# A nanobody against Cas2

Our target is the CRISPR-associated endoribonuclease Cas2 from Cutibacterium.

Target sequence: MSRQPDEMAYLIAYDIVDDRRRDMVAKVLGGYGNRVQYSVFIVVCTKAALLRLRRKLTGVIDCEEDSILVALLGPDGGADLSVDWIGRSRRVFDDAPVIV

Starting nanobody, numbered sequentially along its chain: DVQLVESGGGLVQAGGSLRLSCAASGFTGSFVYYYWGRQAPGKGREWVSGIIEAIGYTAYASSVKGRFTISRDNAKNTLYLQMNNLKPEDTALYYCAKFEILITRPGSIRPYDYWGQGTQVTVSS

The two are predicted to dock like this:
Amino acid sequence: MSRQPDEMAYLIAYDIVDDRRRDMVAKVLGGYGNRVQYSVFIVVCTKAALLRLRRKLTGVIDCEEDSILVALLGPDGGADLSVDWIGRSRRVFDDAPVIV
Amino acid sequence: DVQLVESGGGLVQAGGSLRLSCAASGFTGSFVYYYWGRQAPGKGREWVSGIIEAIGYTAYASSVKGRFTISRDNAKNTLYLQMNNLKPEDTALYYCAKFEILITRPGSIRPYDYWGQGTQVTVSS
Repeated sequence: MSRQPDEMAYLIAYDIVDDRRRDMVAKVLGGYGNRVQYSVFIVVCTKAALLRLRRKLTGVIDCEEDSILVALLGPDGGADLSVDWIGRSRRVFDDAPVIV
Repeated sequence: DVQLVESGGGLVQAGGSLRLSCAASGFTGSFVYYYWGRQAPGKGREWVSGIIEAIGYTAYASSVKGRFTISRDNAKNTLYLQMNNLKPEDTALYYCAKFEILITRPGSIRPYDYWGQGTQVTVSS
């Protein structure tokens, strides 16, 4: 829980191939936020802190094998949630129902 | 199947209050982020408020902070938006939404974003 004026909530989900790297990713994320599922954390932080977290995660993972999804769960002015990737990206075609 | 059904909209004078409800079905017990959005005539959709109950997190768009309150009744599987001191600018179709993540295998992180049909709120001057 944080109430800093410029903090945003981010969902961070990961699929890390190697057990050692996966444990390291979880350890890094545990210093920033709360685990809500096995491979899913919520991090409430500033954009600057998120950039630092991205750099730490990039230094831990194998960018050819590992994937981390970062979703902004707050205000960005648009209808859809912003999703970004670290490491090996997987483009997801949204097949969920959209009612406008 | 996920269904989100909003209710509680209507016509209200400026300065009035409404409480919106969103009945959610298809709950699986996995992590879920719930939020409200709205769309005014001739505008794009706007994020209004979100809640992550598991970590005590709530957030609001600056245009509604201090006037709107998001809450959830887990026993009833219902999301609420209490709207106080309503303004004509709040006139919009209000939707509840659900965001979840499915992780099934390496390289299979799939975000899903589900929206209800919406409930109309009209604020007269």

Every structure and every effect on binding here is a computed prediction, presumably reasonable but never measured.

## The binder's loops and the target's hydrophobic face

We begin with Tyr57Gly and Arg110Phe. The binder's Tyr57 rests on target Ala9 and Val44, while its Arg110 grazes target Val92. With both changes in place, the nanobody is predicted to bind far worse, so the starting design remains the running best. No reliable pose emerges, leaving no contacts to explain the loss.

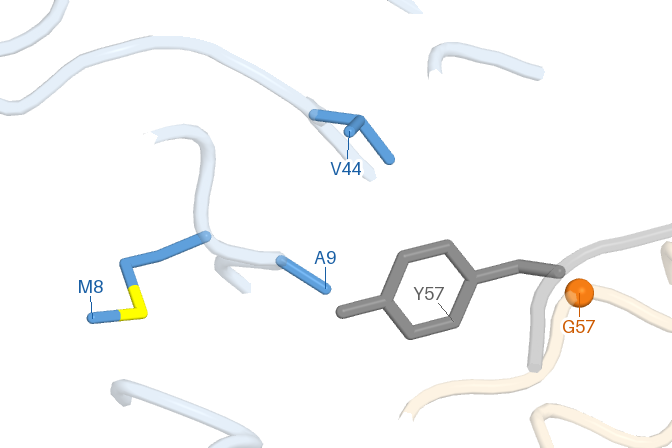
Tyr57Gly, overlaid on the earlier pose, near target Met8, Ala9 and Val44, with the old side chain gray, the new orange and target residues blue. The close-ups each come from a single predicted structure, whose polar contacts are dashed; the text counts only contacts that most of the models share.

Round two tries Tyr33Ile, at a ring lying against target Leu73. Basically, this pushes predicted binding downward, and we keep tyrosine. Isoleucine still reaches Leu73, but binder Ile109 loses target Leu69. Perhaps the larger ring helps seat the neighboring loop.

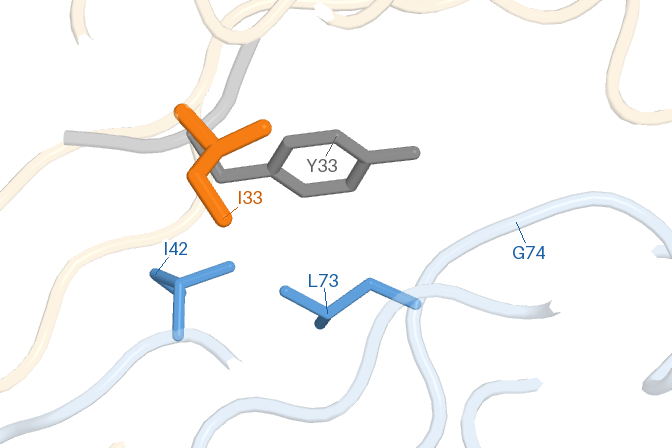
Tyr33Ile beside target Ile42, Leu73 and Gly74.

Next is Asp113Gln, where the aspartate just brushes target Leu81 and Pro97. Carrying glutamine, the binder forms a stronger predicted interaction and becomes the running best. Gln113 only skims target Ala79 and Leu81, but elsewhere binder Arg45 gains a salt bridge to target Asp80, binder Tyr35 hydrogen-bonds to the target's Ala79 backbone, and binder Phe31 reaches target Val40. Removing a negative charge near Asp80 may let these surfaces settle together.

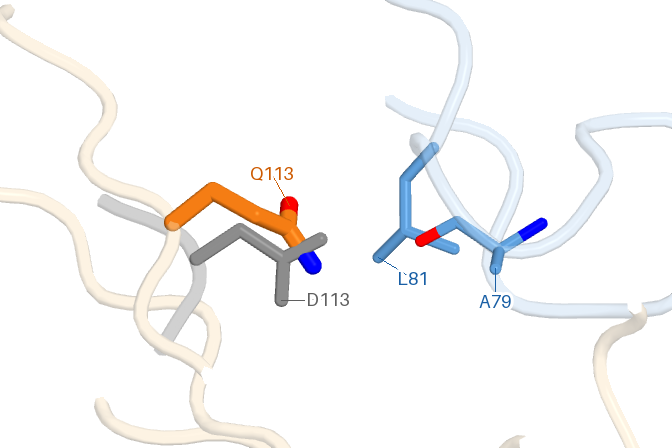
Asp113Gln beside target Ala79 and Leu81.

Round four combines Tyr35Asp, Tyr57Arg and Ile109Leu. Tyr35 touches target Ala79 and Leu81; Tyr57 meets target Arg3, Ala9 and Val44; Ile109 nestles among target Ala13, Tyr14, Asp15, Ser67, Leu69 and Trp85. The predicted effect, judged against the running best, is a large reduction in binding, so none stays. The pose shifts, Asp35 finds no stable partner, and Leu109 keeps only Trp85. Arg57 lands near the target's Arg3, where charge repulsion may contribute.

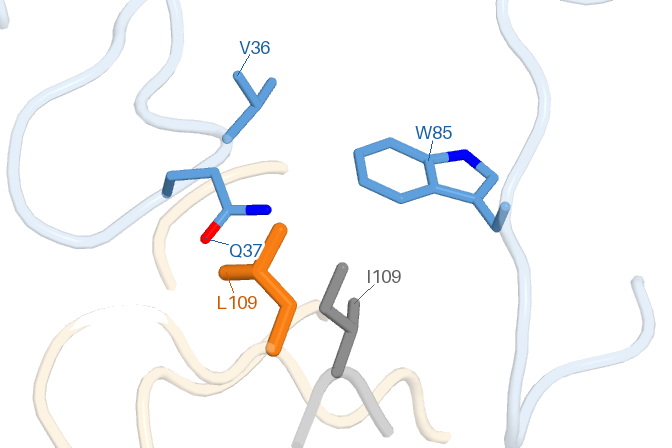
Ile109Leu, with the old binder overlaid on the new pose, and target Val36, Gln37 and Trp85.

Now take Tyr33Met, Gly56Phe and Ile109Arg. Tyr33 lies on target Leu73 and Leu81, Gly56 has no regular partner, and Ile109 occupies its niche by target Trp85. This set is expected to weaken the complex greatly, and we leave it. In a shifted pose, Met33 retains Leu73, Phe56 grazes target Met1, and Arg109 turns to target Tyr38 and Ser39. A largely hydrophobic niche probably suits a charge poorly, though the changes aren't separated.

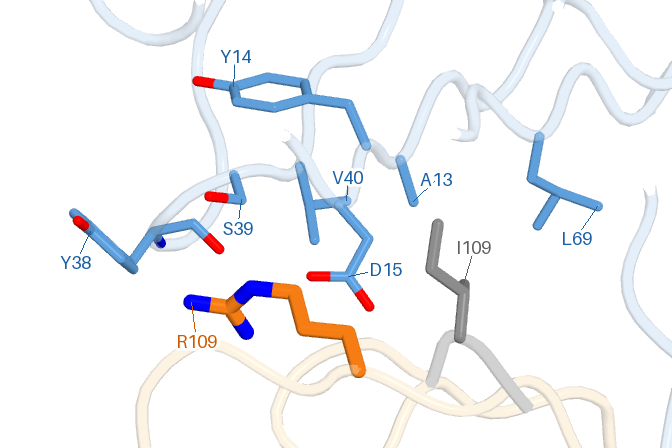
Ile109Arg with target Ala13, Asp15, Tyr38, Ser39 and Leu69.

Round six tests Tyr57Leu alone, replacing the ring that covers target Ala9 and Val44 and hydrogen-bonds to target Arg3. With leucine in place, predicted binding is about the same, and the running best stands. Leucine touches target Ala9, Ile42 and Val44 only lightly. New contacts may compensate: binder Tyr33 bonds to the target's Leu73 backbone, and binder Tyr112 meets target Asp95.

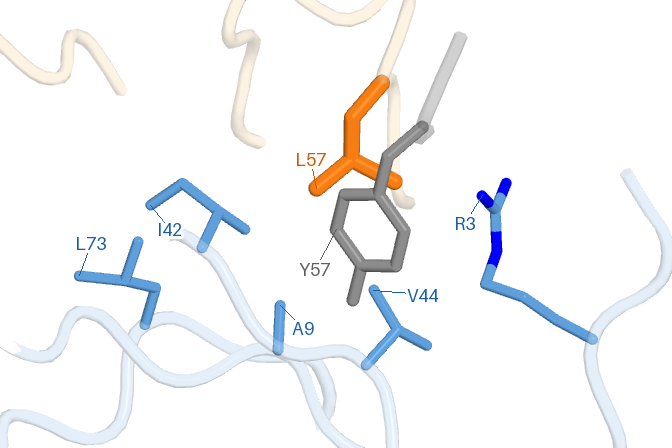
Tyr57Leu among target Arg3, Ala9, Ile42, Val44 and Leu73.

## Around the target's Val36 and Leu73

Round seven brings Phe31Trp, Gly107Phe and Ile109His. Phe31 sits among target Leu11, Val36, Gln37, Val40 and Ile42. The Gly107 backbone bonds to target Asp15, which binder Ile109 also touches from its niche. Put simply, the trio drives predicted binding sharply downward and is dropped. The binder shifts, Trp31 keeps only Val36, and His109 loses steady contact. Phe107 takes over target Ala13, Tyr14 and Asp15, suggesting that added bulk rearranges this loop.

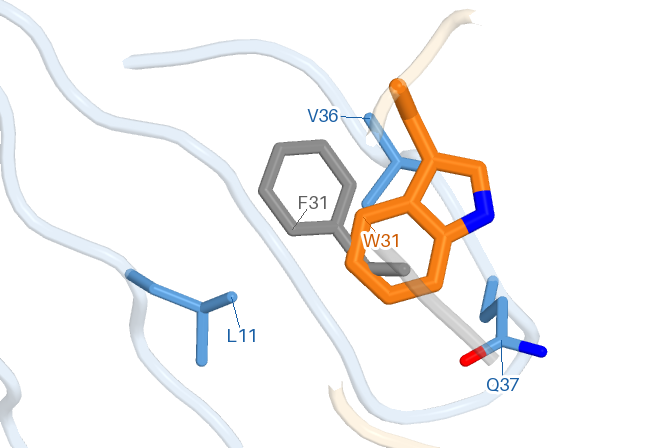
Phe31Trp, with the old binder overlaid on the new pose, near target Leu11, Val36 and Gln37.

What about Phe31Tyr, Tyr33Asp and Gly107Ala? The original residues contact the target's Val36 patch, Leu73 and Leu81, and Asp15, respectively. Carrying these changes, the binder forms a far weaker predicted interaction than the running best, which stays. The pose is too uncertain to read, but placing a carboxylate against leucines could well be costly.

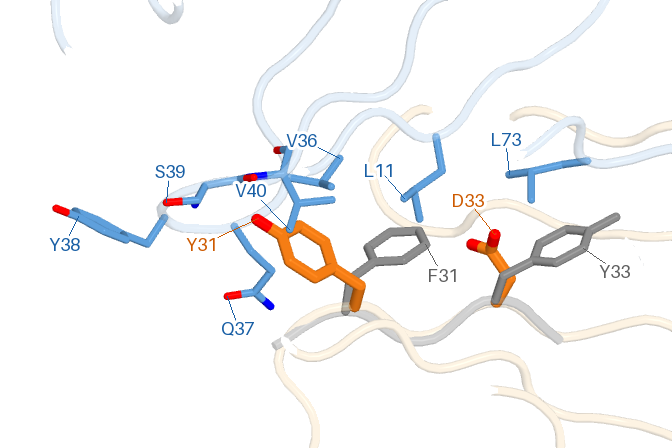
Phe31Tyr and Tyr33Asp, overlaid on the earlier pose, near target Leu11, Val36, Val40 and Leu73.

Round nine joins Tyr33Val, Ile55Leu and Arg110Gln. Tyr33 covers those same leucines, Ile55 touches target Asn34 and Ile42, and Arg110 skims target Phe93. The computed effect on binding is a reduction, so we pass. The pose moves: Val33 merely brushes target Leu11 and Leu73, Leu55 meets target Val36 and Ile42, and Gln110 has no lasting contact. Valine may be too small to replace the ring, though it isn't tested alone.

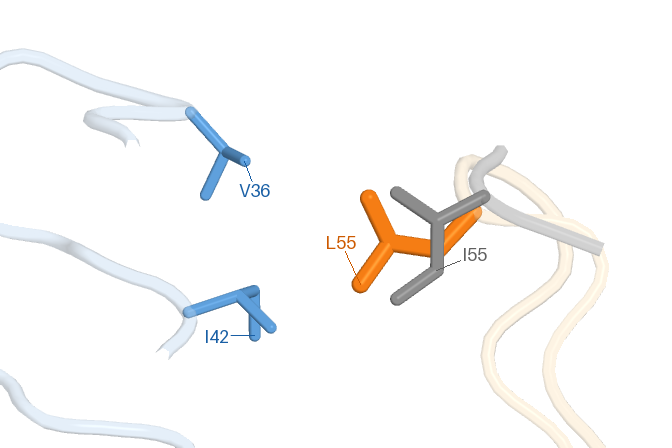
Ile55Leu, with the old binder overlaid on the new pose, beside target Val36 and Ile42.

## From the target's Ala79 to Asp15 and Phe93

Round ten tries Tyr35Trp, Tyr57Trp and Ile109Leu. Recall that Tyr35 holds target Ala79 and Leu81, Tyr57 meets target Arg3, Ala9 and Val44, and Ile109 fills the niche by target Trp85. These changes are expected to strengthen the complex, and all three enter the running best.

The pose shifts. Trp35 preserves the Ala79 backbone bond and the Leu81 contact, as befits another aromatic hydrogen-bond donor. Trp57 moves onto target Met1 and Leu73. Leu109 lies against target Asp15 and Trp85, bonding to Asp15 through its own backbone. That leucine also appears in round four, so its company evidently matters, and we can't credit any single change.

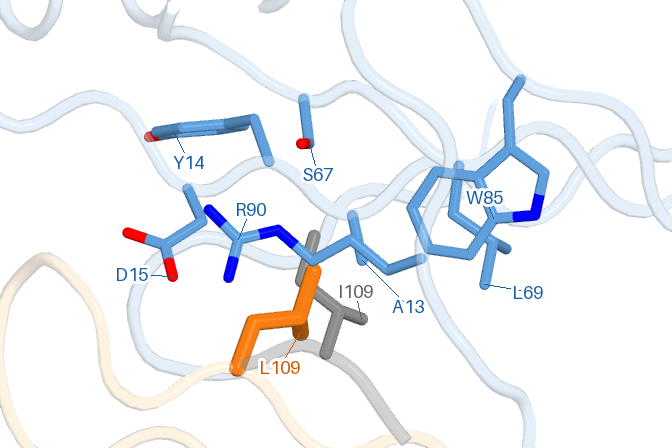
Ile109Leu among target Ala13, Tyr14, Asp15, Leu69 and Trp85.

Next comes Phe31Ile. The phenylalanine rests on target Leu11, Val36 and Val40, with a backbone bond to target Gln37. With isoleucine in place, the modelled binder plausibly binds about as well, and we retain phenylalanine. Ile31 contacts just Val36 and Gln37, suggesting that a smaller hydrophobic group can suffice.

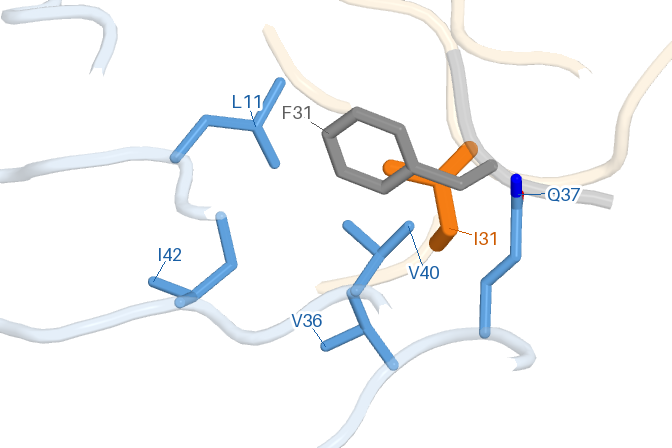
Phe31Ile against target Leu11, Val36, Gln37 and Val40.

Round twelve pairs Gly26Glu with Pro111Val. Gly26 has no steady partner; Pro111 touches target Leu69, Trp85 and Val92 and pairs backbone to backbone with target Phe93. Basically, the two push predicted binding upward, giving a new running best. Glu26 also lacks a partner. Val111 gives up Trp85 but keeps the rest, and binder Ile101 gains target Ala13. Releasing proline's constraint may help the loop settle, although we can't exclude a contribution from the glutamate.

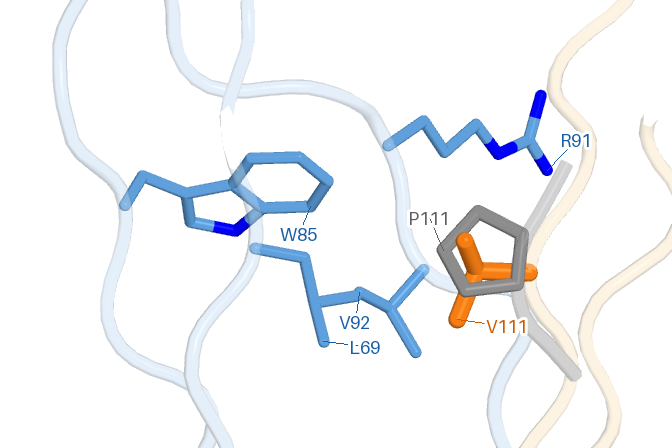
Pro111Val beside target Leu69, Trp85, Arg91 and Val92.

Now consider Ile103Leu, Thr104Ser and Leu109Ile. Ile103 lies on target Asp15, Tyr38 and Ser39, Thr104 grazes that tyrosine, and Leu109 holds target Asp15 and Trp85. Carrying this set, the binder makes a weaker predicted interaction, so the running best holds. Leu103 loses Ser39, Ser104 makes no steady contact, and Ile109 trades Trp85 for target Arg90. Binder Ile101 also leaves target Leu11 and Ala13. The chemistry hardly differs, so shape probably matters.

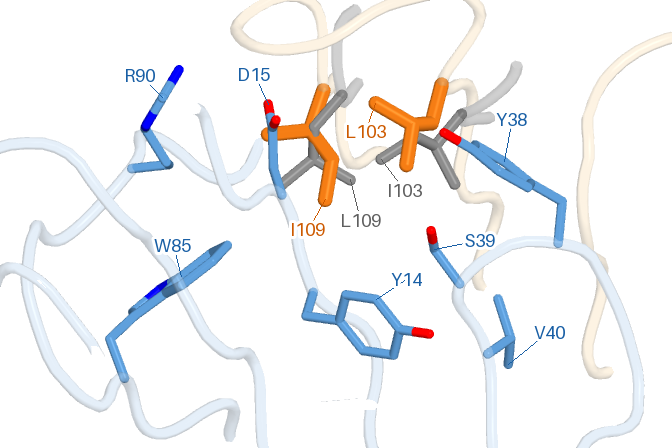
Ile103Leu and Leu109Ile with target Asp15, Tyr38, Ser39, Trp85 and Arg90.

Round fourteen combines Trp57Tyr, Ser108Gly and Leu109Ile. Trp57 covers target Met1 and Leu73, while the Ser108 and Leu109 backbones both bond to target Asp15. Against the running best, the predicted effect is a large reduction in binding, and we keep none. Tyr57 meets target Ala9, Gly108 only brushes Asp15, and Ile109 touches target Ala13, Asp15 and Trp85. Both backbone bonds disappear, which may account for part of the loss.

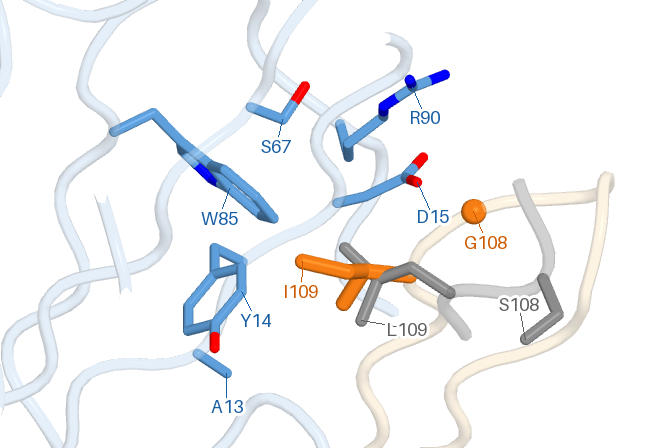
Leu109Ile and Ser108Gly near target Ala13, Asp15 and Trp85.

## Around the target's Leu11

Round fifteen isolates Phe31Tyr, adding a hydroxyl to the ring on target Leu11, Val36 and Val40. This is expected to weaken the complex, so phenylalanine stays. Tyrosine keeps those partners, but neighboring contacts reshuffle: binder Ile52 gains target Ile42, for example, while binder Ile55 loses target Val36. The contacts give no clear explanation; the hydroxyl may be awkward to bury.

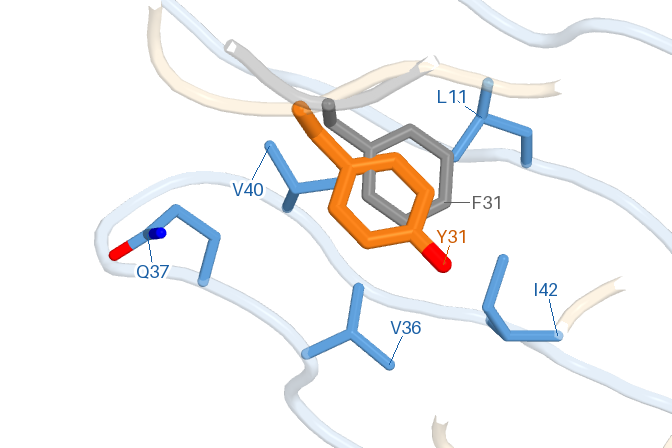
Phe31Tyr among target Leu11, Val36, Val40 and Ile42.

Then we have Ile101Asn, at a side chain resting on target Leu11 and Ala13. With asparagine in place, the nanobody is predicted to bind far worse, and we keep isoleucine. Asn101 scarcely reaches target Ala13 and Val40, and binder Phe99 loses target Val83. A polar amide probably gives up water here without recovering good hydrogen bonds.

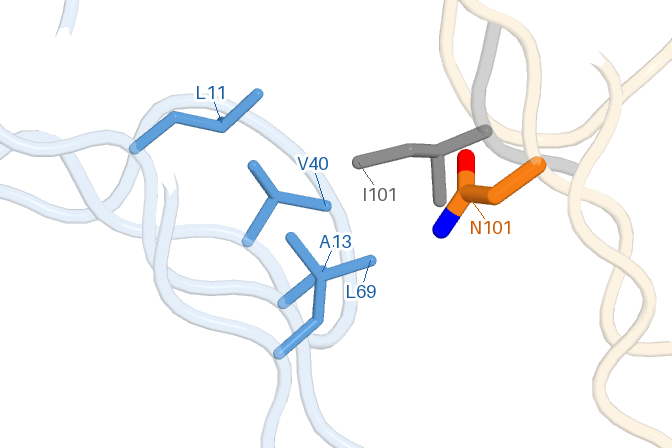
Ile101Asn near target Leu11, Ala13, Val40 and Leu69.

Round seventeen brings Tyr33Phe, Phe99Asn and Leu109Val. Tyr33 touches target Leu73 and Leu81 and bonds to the target's Gly74 backbone. Phe99 spans target Leu11, Leu69, Leu81 and Val83, and Leu109 holds target Asp15 and Trp85. In short, the set sends predicted binding steeply downward and is discarded. The binder adopts a different pose, with Phe33 on target Ala9, Ile42 and Leu73, Asn99 on that same leucine, and Val109 on target Leu11. Losing the central Phe99 ring is one likely contributor.

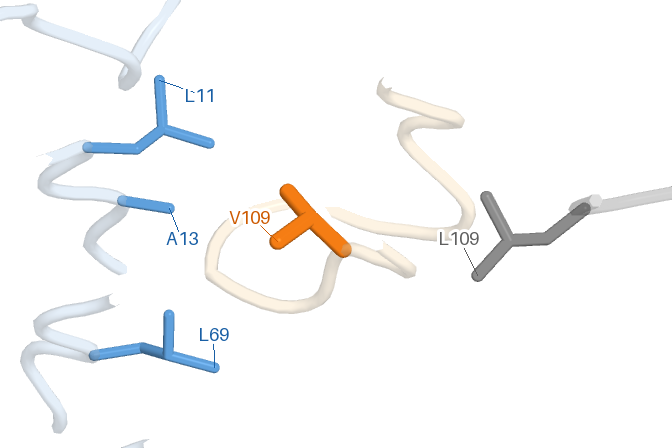
Leu109Val, with the old binder overlaid on the new pose, near target Leu11, Ala13 and Leu69.

Round eighteen tries Ser30Asp, Phe31Trp and Pro106Ser. Ser30 skims target Gln37, Phe31 covers target Leu11, Val36 and Val40, and Pro106 leans on target Val17. Carrying these changes, the binder forms a far weaker predicted interaction than the running best, which stands. The Asp30 backbone bonds to Gln37 and Trp31 touches more of the patch, but Ser106 loses Val17. Binder Ile101 and Ile103 also lose target Ala13 and Asp15, respectively. Local gains may come at the expense of the long CDR3 loop.

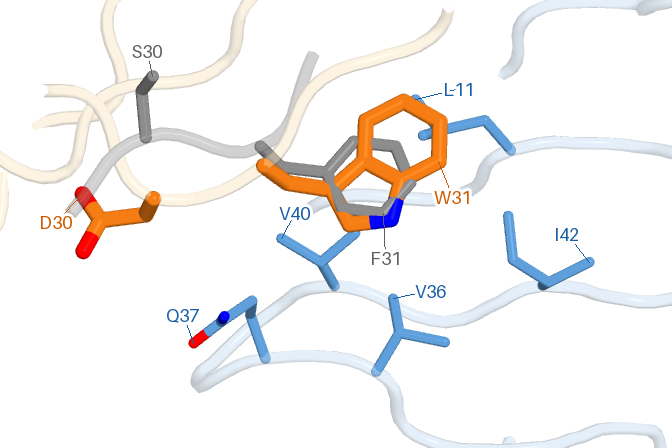
Phe31Trp and Ser30Asp beside target Leu11, Val36, Gln37, Val40 and Ile42.

## The whole interface

The best design overall comes from round twelve. It carries Gly26Glu, Tyr35Trp, Tyr57Trp, Ile109Leu, Pro111Val and Asp113Gln, and is predicted to bind far better than the start, with a confidently modelled interface.

Final sequence: DVQLVESGGGLVQAGGSLRLSCAASEFTGSFVYYWWGRQAPGKGREWVSGIIEAIGWTAYASSVKGRFTISRDNAKNTLYLQMNNLKPEDTALYYCAKFEILITRPGSLRVYQYWGQGTQVTVSS

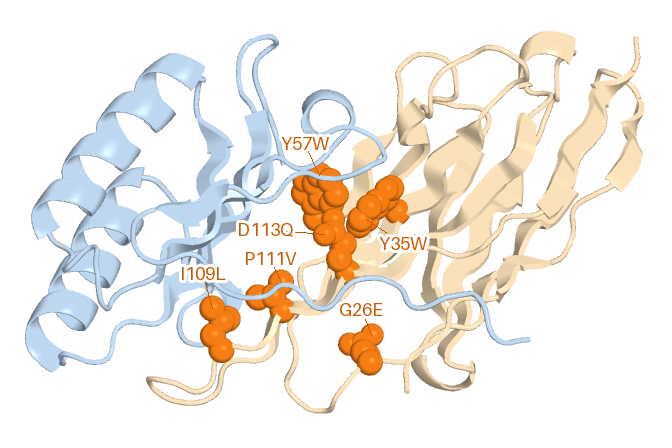
The final complex, with the target pale blue, the binder pale orange and side chains that differ from the start as orange spheres.

So what does Cas2 want? The predictions favor a hydrophobic center, with binder Phe31, Phe99 and Ile101 gathered around target Leu11. Ile101 has the clearest individual support, while position 31 accepts phenylalanine or isoleucine. Alongside, they favor aromatic hydrogen-bond donors at binder positions 33 and 35, and a sizable hydrophobic side chain at 57.

In CDR3, they favor a loop that presents the backbone of residues 107 to 109 to target Asp15, with leucine at 109 and valine at 111, though both arrive with other changes. Neutral glutamine is preferred to aspartate at binder position 113, near target Asp80.

They argue against a polar side chain at 101, a hydroxyl on the ring at 31, and shrinking Tyr33. Less directly, through combined changes, they warn against charges at binder positions 33, 35, 57 and 109, tryptophan at 31, and giving up the ring at 99.